The target is an anti-sigma factor antagonist from Acidimicrobiales.

Target sequence: MSDELSRPALLDVTVDRGATSTTILLAGDLDPATAPTLAAAIDEVVADPTVDALVLDLAGLAFVDSSGLRAFVTAREALADRGTGLVLRNPSPNTRRLLDITGLGEIIAVE

Starting nanobody, numbered sequentially along the chain: DVQLQASGGGSVQAGGSLRLSCVASQNIGLLWQMGWYRQVPGSQRERVALIHGDKIKYAGSVEGRFTISRDNAKNSIYLQMNNLKPEDSAVYYCRAIGRRLYWGQGTQVTVSS

A model of the two together, with the target as the first chain:
Amino acid sequence: MSDELSRPALLDVTVDRGATSTTILLAGDLDPATAPTLAAAIDEVVADPTVDALVLDLAGLAFVDSSGLRAFVTAREALADRGTGLVLRNPSPNTRRLLDITGLGEIIAVE
Amino acid sequence: DVQLQASGGGSVQAGGSLRLSCVASQNIGLLWQMGWYRQVPGSQRERVALIHGDKIKYAGSVEGRFTISRDNAKNSIYLQMNNLKPEDSAVYYCRAIGRRLYWGQGTQVTVSS
């Protein structure tokens, strides 16, 4: 009866592949319901062994909570295991503050 | 913030060796991804070698001939290039991913047949 496929996505991901890095542009909310969507997108991108660095563009993130921040840590750990760099780009002021409070800006590149 | 200075390029005959150095202007972190890329006119930059923690990657065309290393006490990475070929001629750039993504200025390598 319910048509779950007709609902709008809460997190959209768009991939832009470059020569020295690949960017995932995020739009929407990053929370417990959508963190798996991000994880799947990352896995798909880094299945290509030529991806040397992954940029997560956060300009379109309307919301991120502690589960979203854990997703960034999980991504960093998985990417380090593959030798792939991680950069967080364009965090909102609120997201920047959360990264600062948690100390993640000391261990993940943020620009 | 951080400046990367690449040096060690030059001209060499095929079969020769060169050692490139990249020195950071500030301390580099133990887990920074560091690496070398190269570019010939008209092409995109391509990966030569990367080091990230204990993980090292090489382009297939240089594996077995080139060795990347890092010396965090000297804020440096190196690229030892042996058995050089004319197709290794390029501008070589170092890159770091640390608190931000940083690119160094290039150093020219020219290999004569």

Every structure and every change in binding described here is computed, not measured.

Suppose K55L, in the binder's CDR2, is predicted to impair recognition of the target. True? True, and severely. The lysine lies against target D81 and G83, whereas leucine touches only R82. Binder K57 also loses contact with target G83, while binder R45 picks up target T20. Weaker coverage of the target's helix end and adjoining loop may be the cost. The starting design remains the current lead.

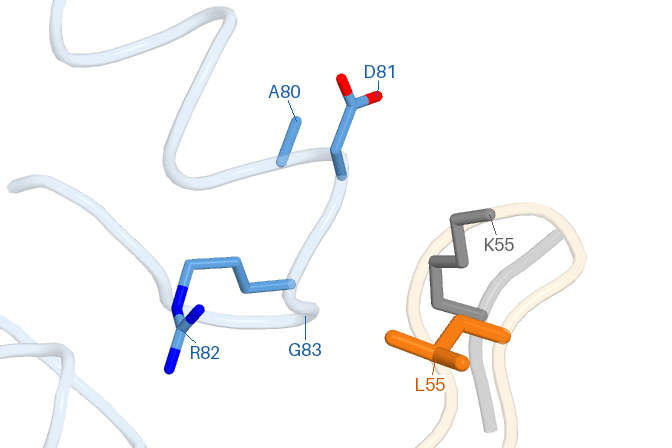
K55L beside target A80, D81, R82 and G83, with the old side chain gray, the new one orange and target residues blue. The close-ups each come from a single predicted structure, whose polar contacts are dashed; a bond that most other predictions lack is treated as absent in the text.

Does the L101F variant, altered in CDR3, retain less predicted affinity than the current lead? Yes, far less. The leucine rests on target V87, and its backbone hydrogen-bonds to target E111. With phenylalanine, no reliable binding arrangement emerges. The ring is also hydrophobic, but may be too bulky for this spot on the target's strands.

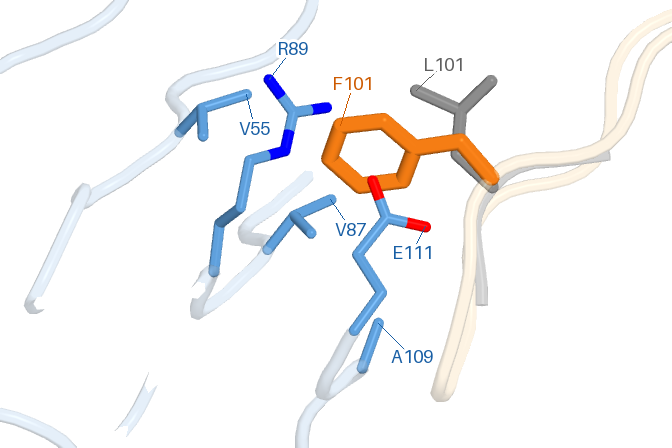
L101F, overlaid on the earlier design's pose, near target V87, R89 and E111.

Would the CDR2 variant K57F be expected to bind less well than the current lead? Yes, much weaker binding is predicted. The lysine donates a hydrogen bond to the backbone of target R82 and leans on G83. Phenylalanine cannot donate that bond, which may be why the variant has no convincing pose.

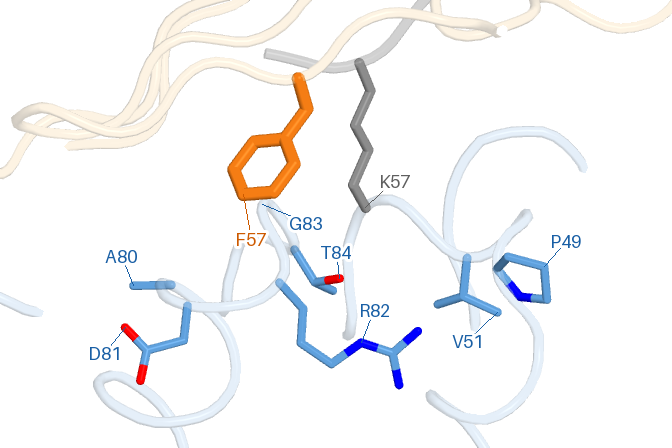
K57F near target D81, R82, G83 and T84.

Is it true that H52Y, also in CDR2, would impair recognition? Not true; recognition is predicted to improve. The histidine sits against target A80 and G83, and tyrosine keeps both contacts while reaching T84. Alanine and glycine leave an open surface that the larger ring probably covers more fully. H52Y is carried forward into the current lead.

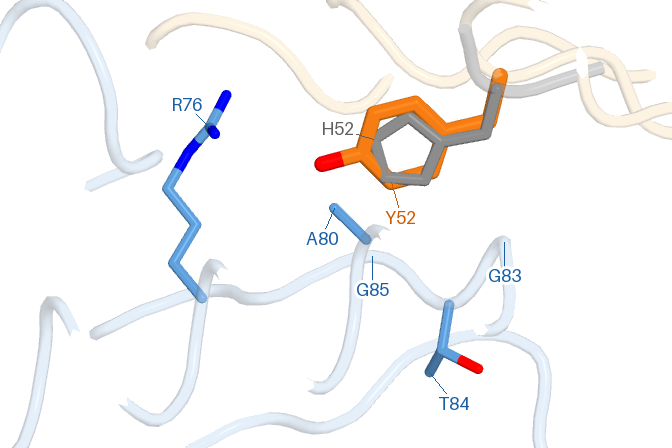
H52Y with target A80, G83 and T84.

Does the CDR1 variant Q33S hold less computed affinity than the current lead? Yes, it holds far less. The glutamine hydrogen-bonds to the backbone of target D52 and G83, tying two loops together. Serine instead touches target A80 and bonds to its backbone, and the binder shifts. Binder L31 gains a contact with target R76, and binder R47 and L50 with R82, but the framework loses packing against target A19, T20 and D52. Serine seems too short to span the loops.

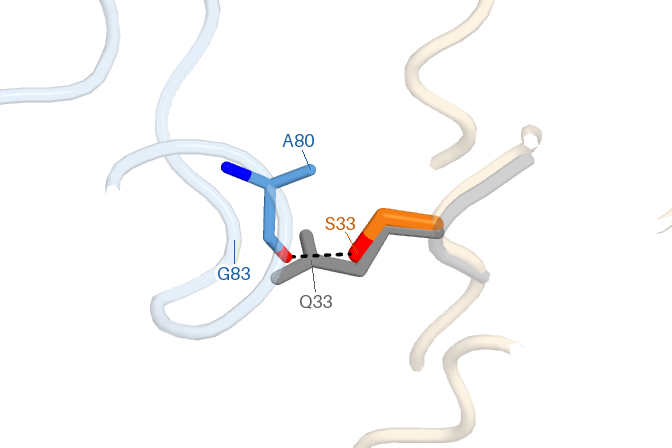
Q33S near target A80 and G83, with the old binder overlaid on the new pose.

Should we expect R95L, in CDR3, to weaken binding? Yes, the expected loss is large. The arginine hydrogen-bonds to the backbone of target T20, in a loop that binder Y37 and W103 also touch. The leucine variant cannot be placed with confidence, plausibly because a short, nonpolar side chain cannot supply this anchor.

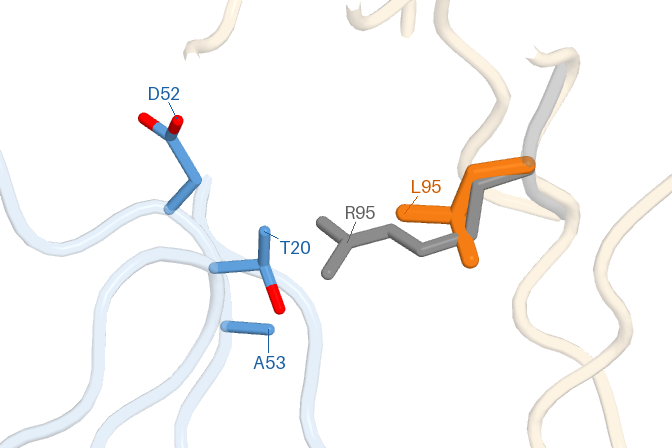
R95L, overlaid on the earlier design's pose, near target T20, D52 and A53.

Someone claims that Y52N, in CDR2, would impair recognition. Does the prediction agree? It does; predicted recognition falls sharply. Tyrosine covers target A80, G83 and T84, but asparagine keeps only G83. A new hydrogen bond from binder K57 to target T84 does not compensate. Tyrosine, histidine and asparagine rank in order of size, suggesting that this position rewards broad coverage by a ring.

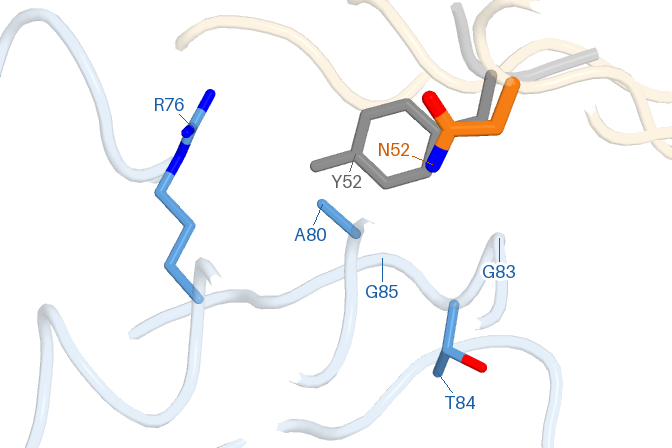
Y52N with target A80, G83 and T84.

Does the CDR3 variant I97L retain less modelled affinity than the current lead? Yes, much less. The isoleucine makes a hydrophobic contact with V87 on a target strand, while the leucine variant finds no dependable pose. The two side chains are the same size, so shape is the likely issue: isoleucine branches next to the backbone and favors an extended chain.

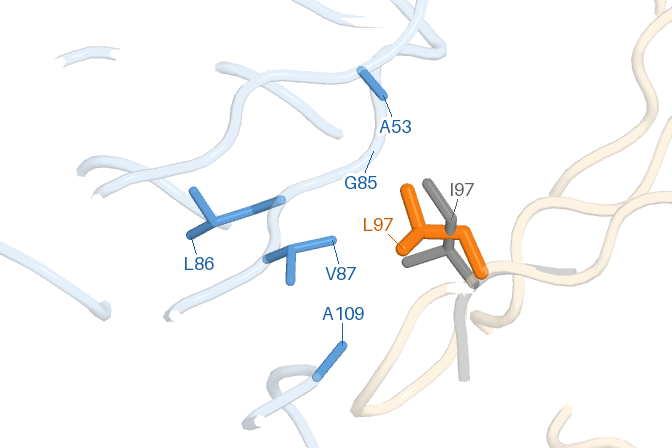
I97L, overlaid on the earlier design's pose, near target G85, L86 and V87.

Would one anticipate poorer predicted binding from G98M, at the next position in CDR3? Yes, far poorer binding is expected. The glycine forms a backbone-to-backbone hydrogen bond with A109 on a target strand. With methionine, the complex becomes uncertain. Glycine can adopt backbone angles that other residues resist, and the loop may need that freedom to meet the strand.

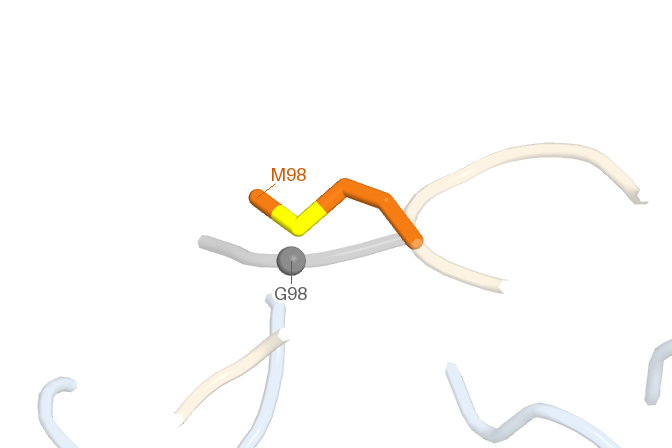
G98M, with no target residue close enough to be drawn.

K55I, in CDR2, would impair recognition of the target: true or false? False; the prediction is that recognition improves. In the current lead, the lysine touches only target G83, whereas isoleucine fits against D81, R82 and G83. Binder I97 gains target G85, and binder K57 loses G83. Since leucine fares badly here, fit to the helix end probably matters more than hydrophobicity alone, although leucine is tested without H52Y. K55I joins H52Y in the current lead.

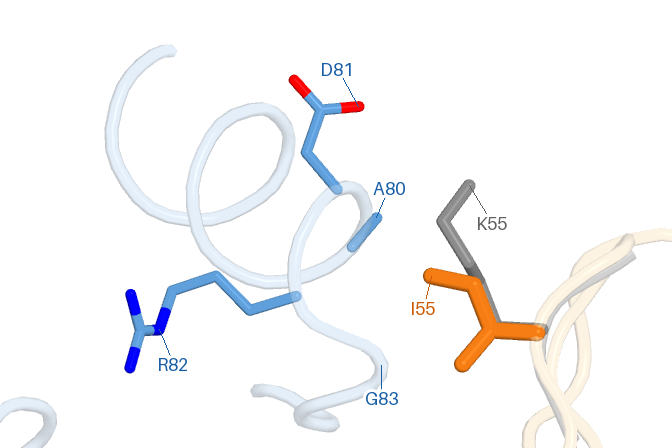
K55I beside target D81, R82 and G83.

Is the CDR3 variant R99S predicted to retain less affinity than the current lead? Yes, far less. The arginine's backbone pairs with that of target V110. Serine loses this bond and lies against target V87, with the binder in a different pose. Serine has the same backbone groups, so the contacts alone do not explain the loss.

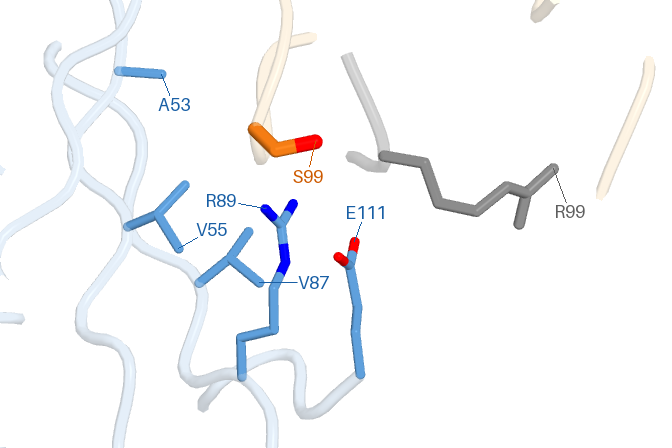
R99S near target V87, R89 and E111, with the old binder overlaid on the new pose.

Would R99K, at the same position, be expected to bind less well than the current lead? No, comparable binding is predicted. Lysine preserves the backbone bond to target V110 and adds a salt bridge to target E106, with no clear benefit. Taken with the serine result, this suggests that a long, positive side chain helps keep the loop in place. The current lead keeps R99.

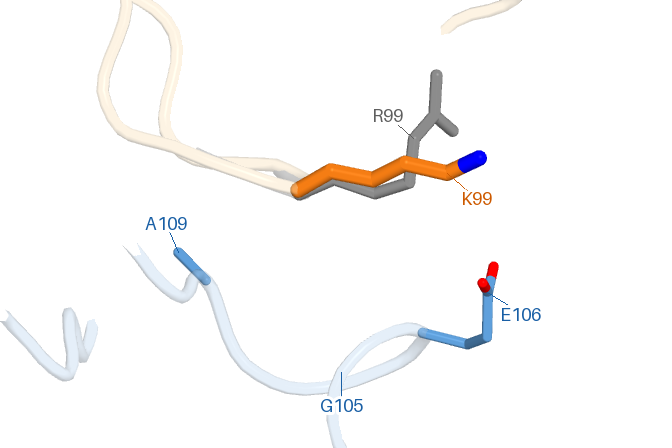
R99K near target G105, E106 and A109.

Is it true that L31R, in CDR1, would impair recognition? Not true; predicted recognition stays about level. The leucine only grazes target R76, and arginine brings a second positive charge close to it. Such charges repel, but flexible side chains at the rim of an interface can probably accommodate that. The replacement is not kept.

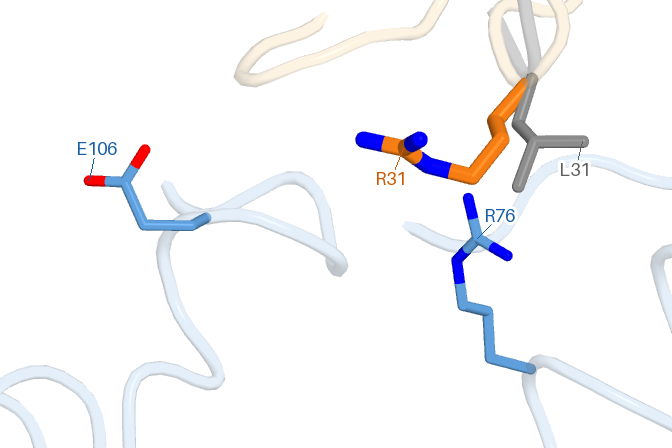
L31R near target R76 and E106.

Does the CDR2 variant L50Y hold less computed affinity than the current lead? Yes, it holds far less. The leucine rests against target D52, which also forms a salt bridge with binder R47. Tyrosine leaves the binder without a trustworthy pose, perhaps because its ring crowds this closely surrounded aspartate.

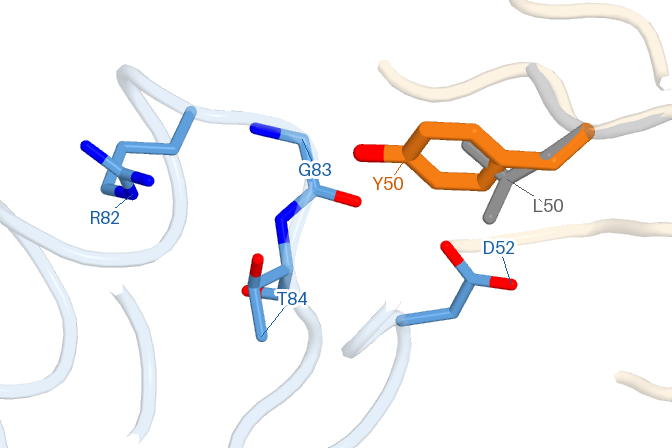
L50Y, overlaid on the earlier design's pose, near target D52, R82 and G83.

Should we expect I97L to weaken binding when the current lead carries K55I? Yes, the expected loss is again large. The CDR3 isoleucine now contacts both G85 and V87 of the target, and leucine once more yields no credible arrangement. The same result in both backgrounds supports a preference for isoleucine's shape.

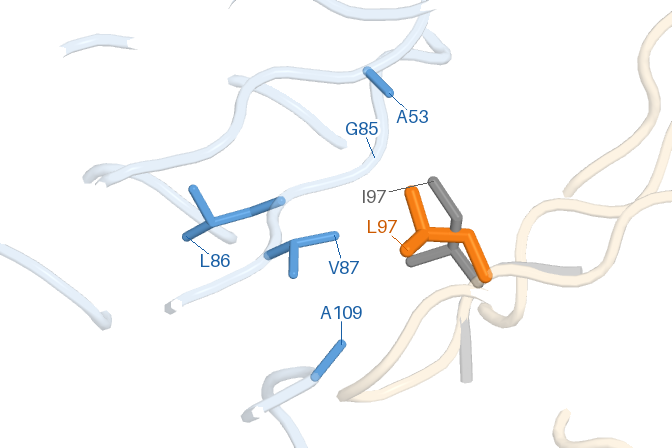
I97L, overlaid on the earlier design's pose, near target A53, G85 and V87.

Suppose L101I, in CDR3, is predicted to impair recognition. True? Not true; modelled recognition holds roughly steady. Like leucine, isoleucine touches target V87 and hydrogen-bonds through its backbone to E111. It adds packing against E111, while binder I97 loses target G85. This position appears to accept either branching pattern, though not the bulk of phenylalanine. The current lead keeps L101.

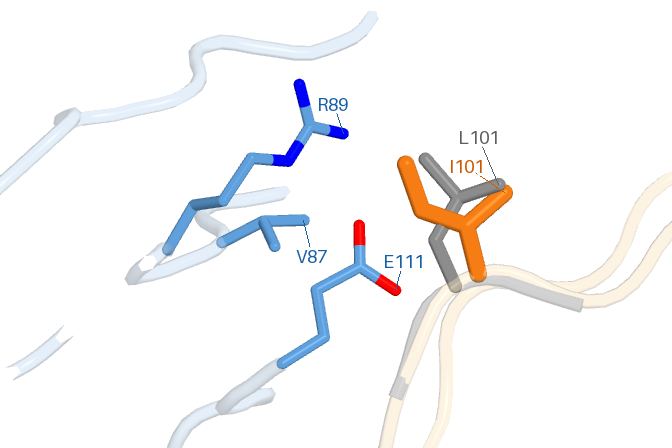
L101I with target V87, R89 and E111.

Does the CDR3 variant R100A retain less predicted affinity than the current lead? Yes, far less. The arginine only brushes target A109, V110 and E111, and alanine makes no lasting contact. Such light contacts do not account for so large a drop. The arginine may support the loop's shape or complement the negative charge of target E111.

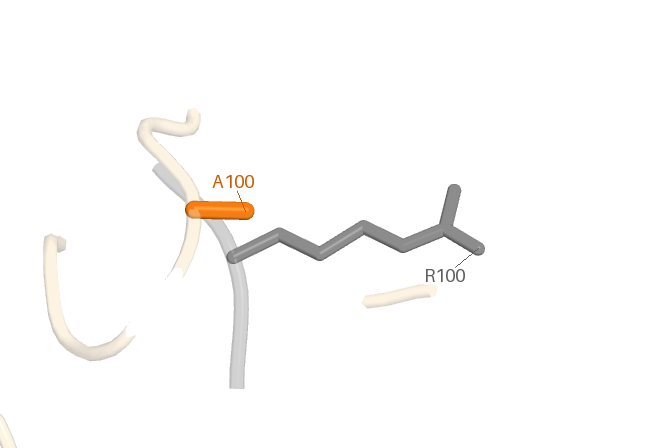
R100A, with the old binder overlaid on the new pose and no target residue close enough to be drawn.

The best design overall carries H52Y and K55I. Its predicted binding is far better than that of the starting nanobody, and its interface is modelled with confidence.

Final sequence: DVQLQASGGGSVQAGGSLRLSCVASQNIGLLWQMGWYRQVPGSQRERVALIYGDIIKYAGSVEGRFTISRDNAKNSIYLQMNNLKPEDSAVYYCRAIGRRLYWGQGTQVTVSS

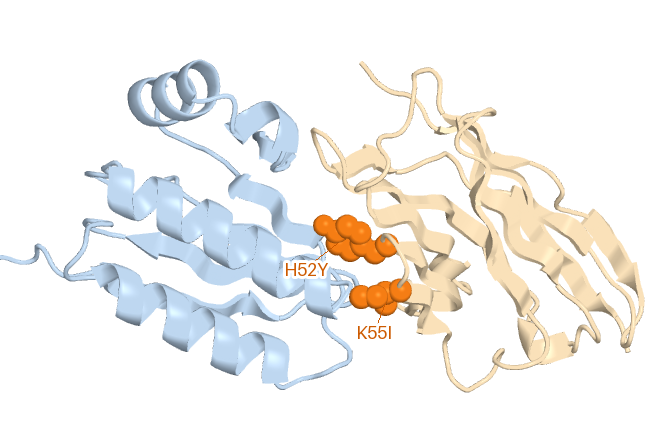
The whole final complex, with the target pale blue, the binder pale orange and the side chains that differ from the start as orange spheres.

Against this target, the predictions favor close coverage of the helix end and loop from A80 to T84. Both gains come from CDR2 here: a large aromatic ring at binder position 52 and isoleucine at 55. They also favor keeping the side chains that hydrogen-bond to the target's backbone, namely binder Q33 to target D52 and G83, binder K57 to target R82, and binder R95 to target T20. Binder Y37, Q44, R47 and W103 add framework contacts around target A19, T20 and D52, though no step replaces them.

Along the target's strands, at V87 and A109 to E111, the predictions favor a CDR3 with isoleucine at 97, glycine at 98, arginine or lysine at 99, arginine at 100, and leucine or isoleucine at 101. They disfavor bulky rings at binder positions 50, 57 and 101, small side chains at 33, 52, 99 and 100, methionine at 98, and leucine at 55, 95 and 97. An extra salt bridge brings no clear predicted gain, while fitted shape and preserved hydrogen bonds to the target's backbone appear to matter most.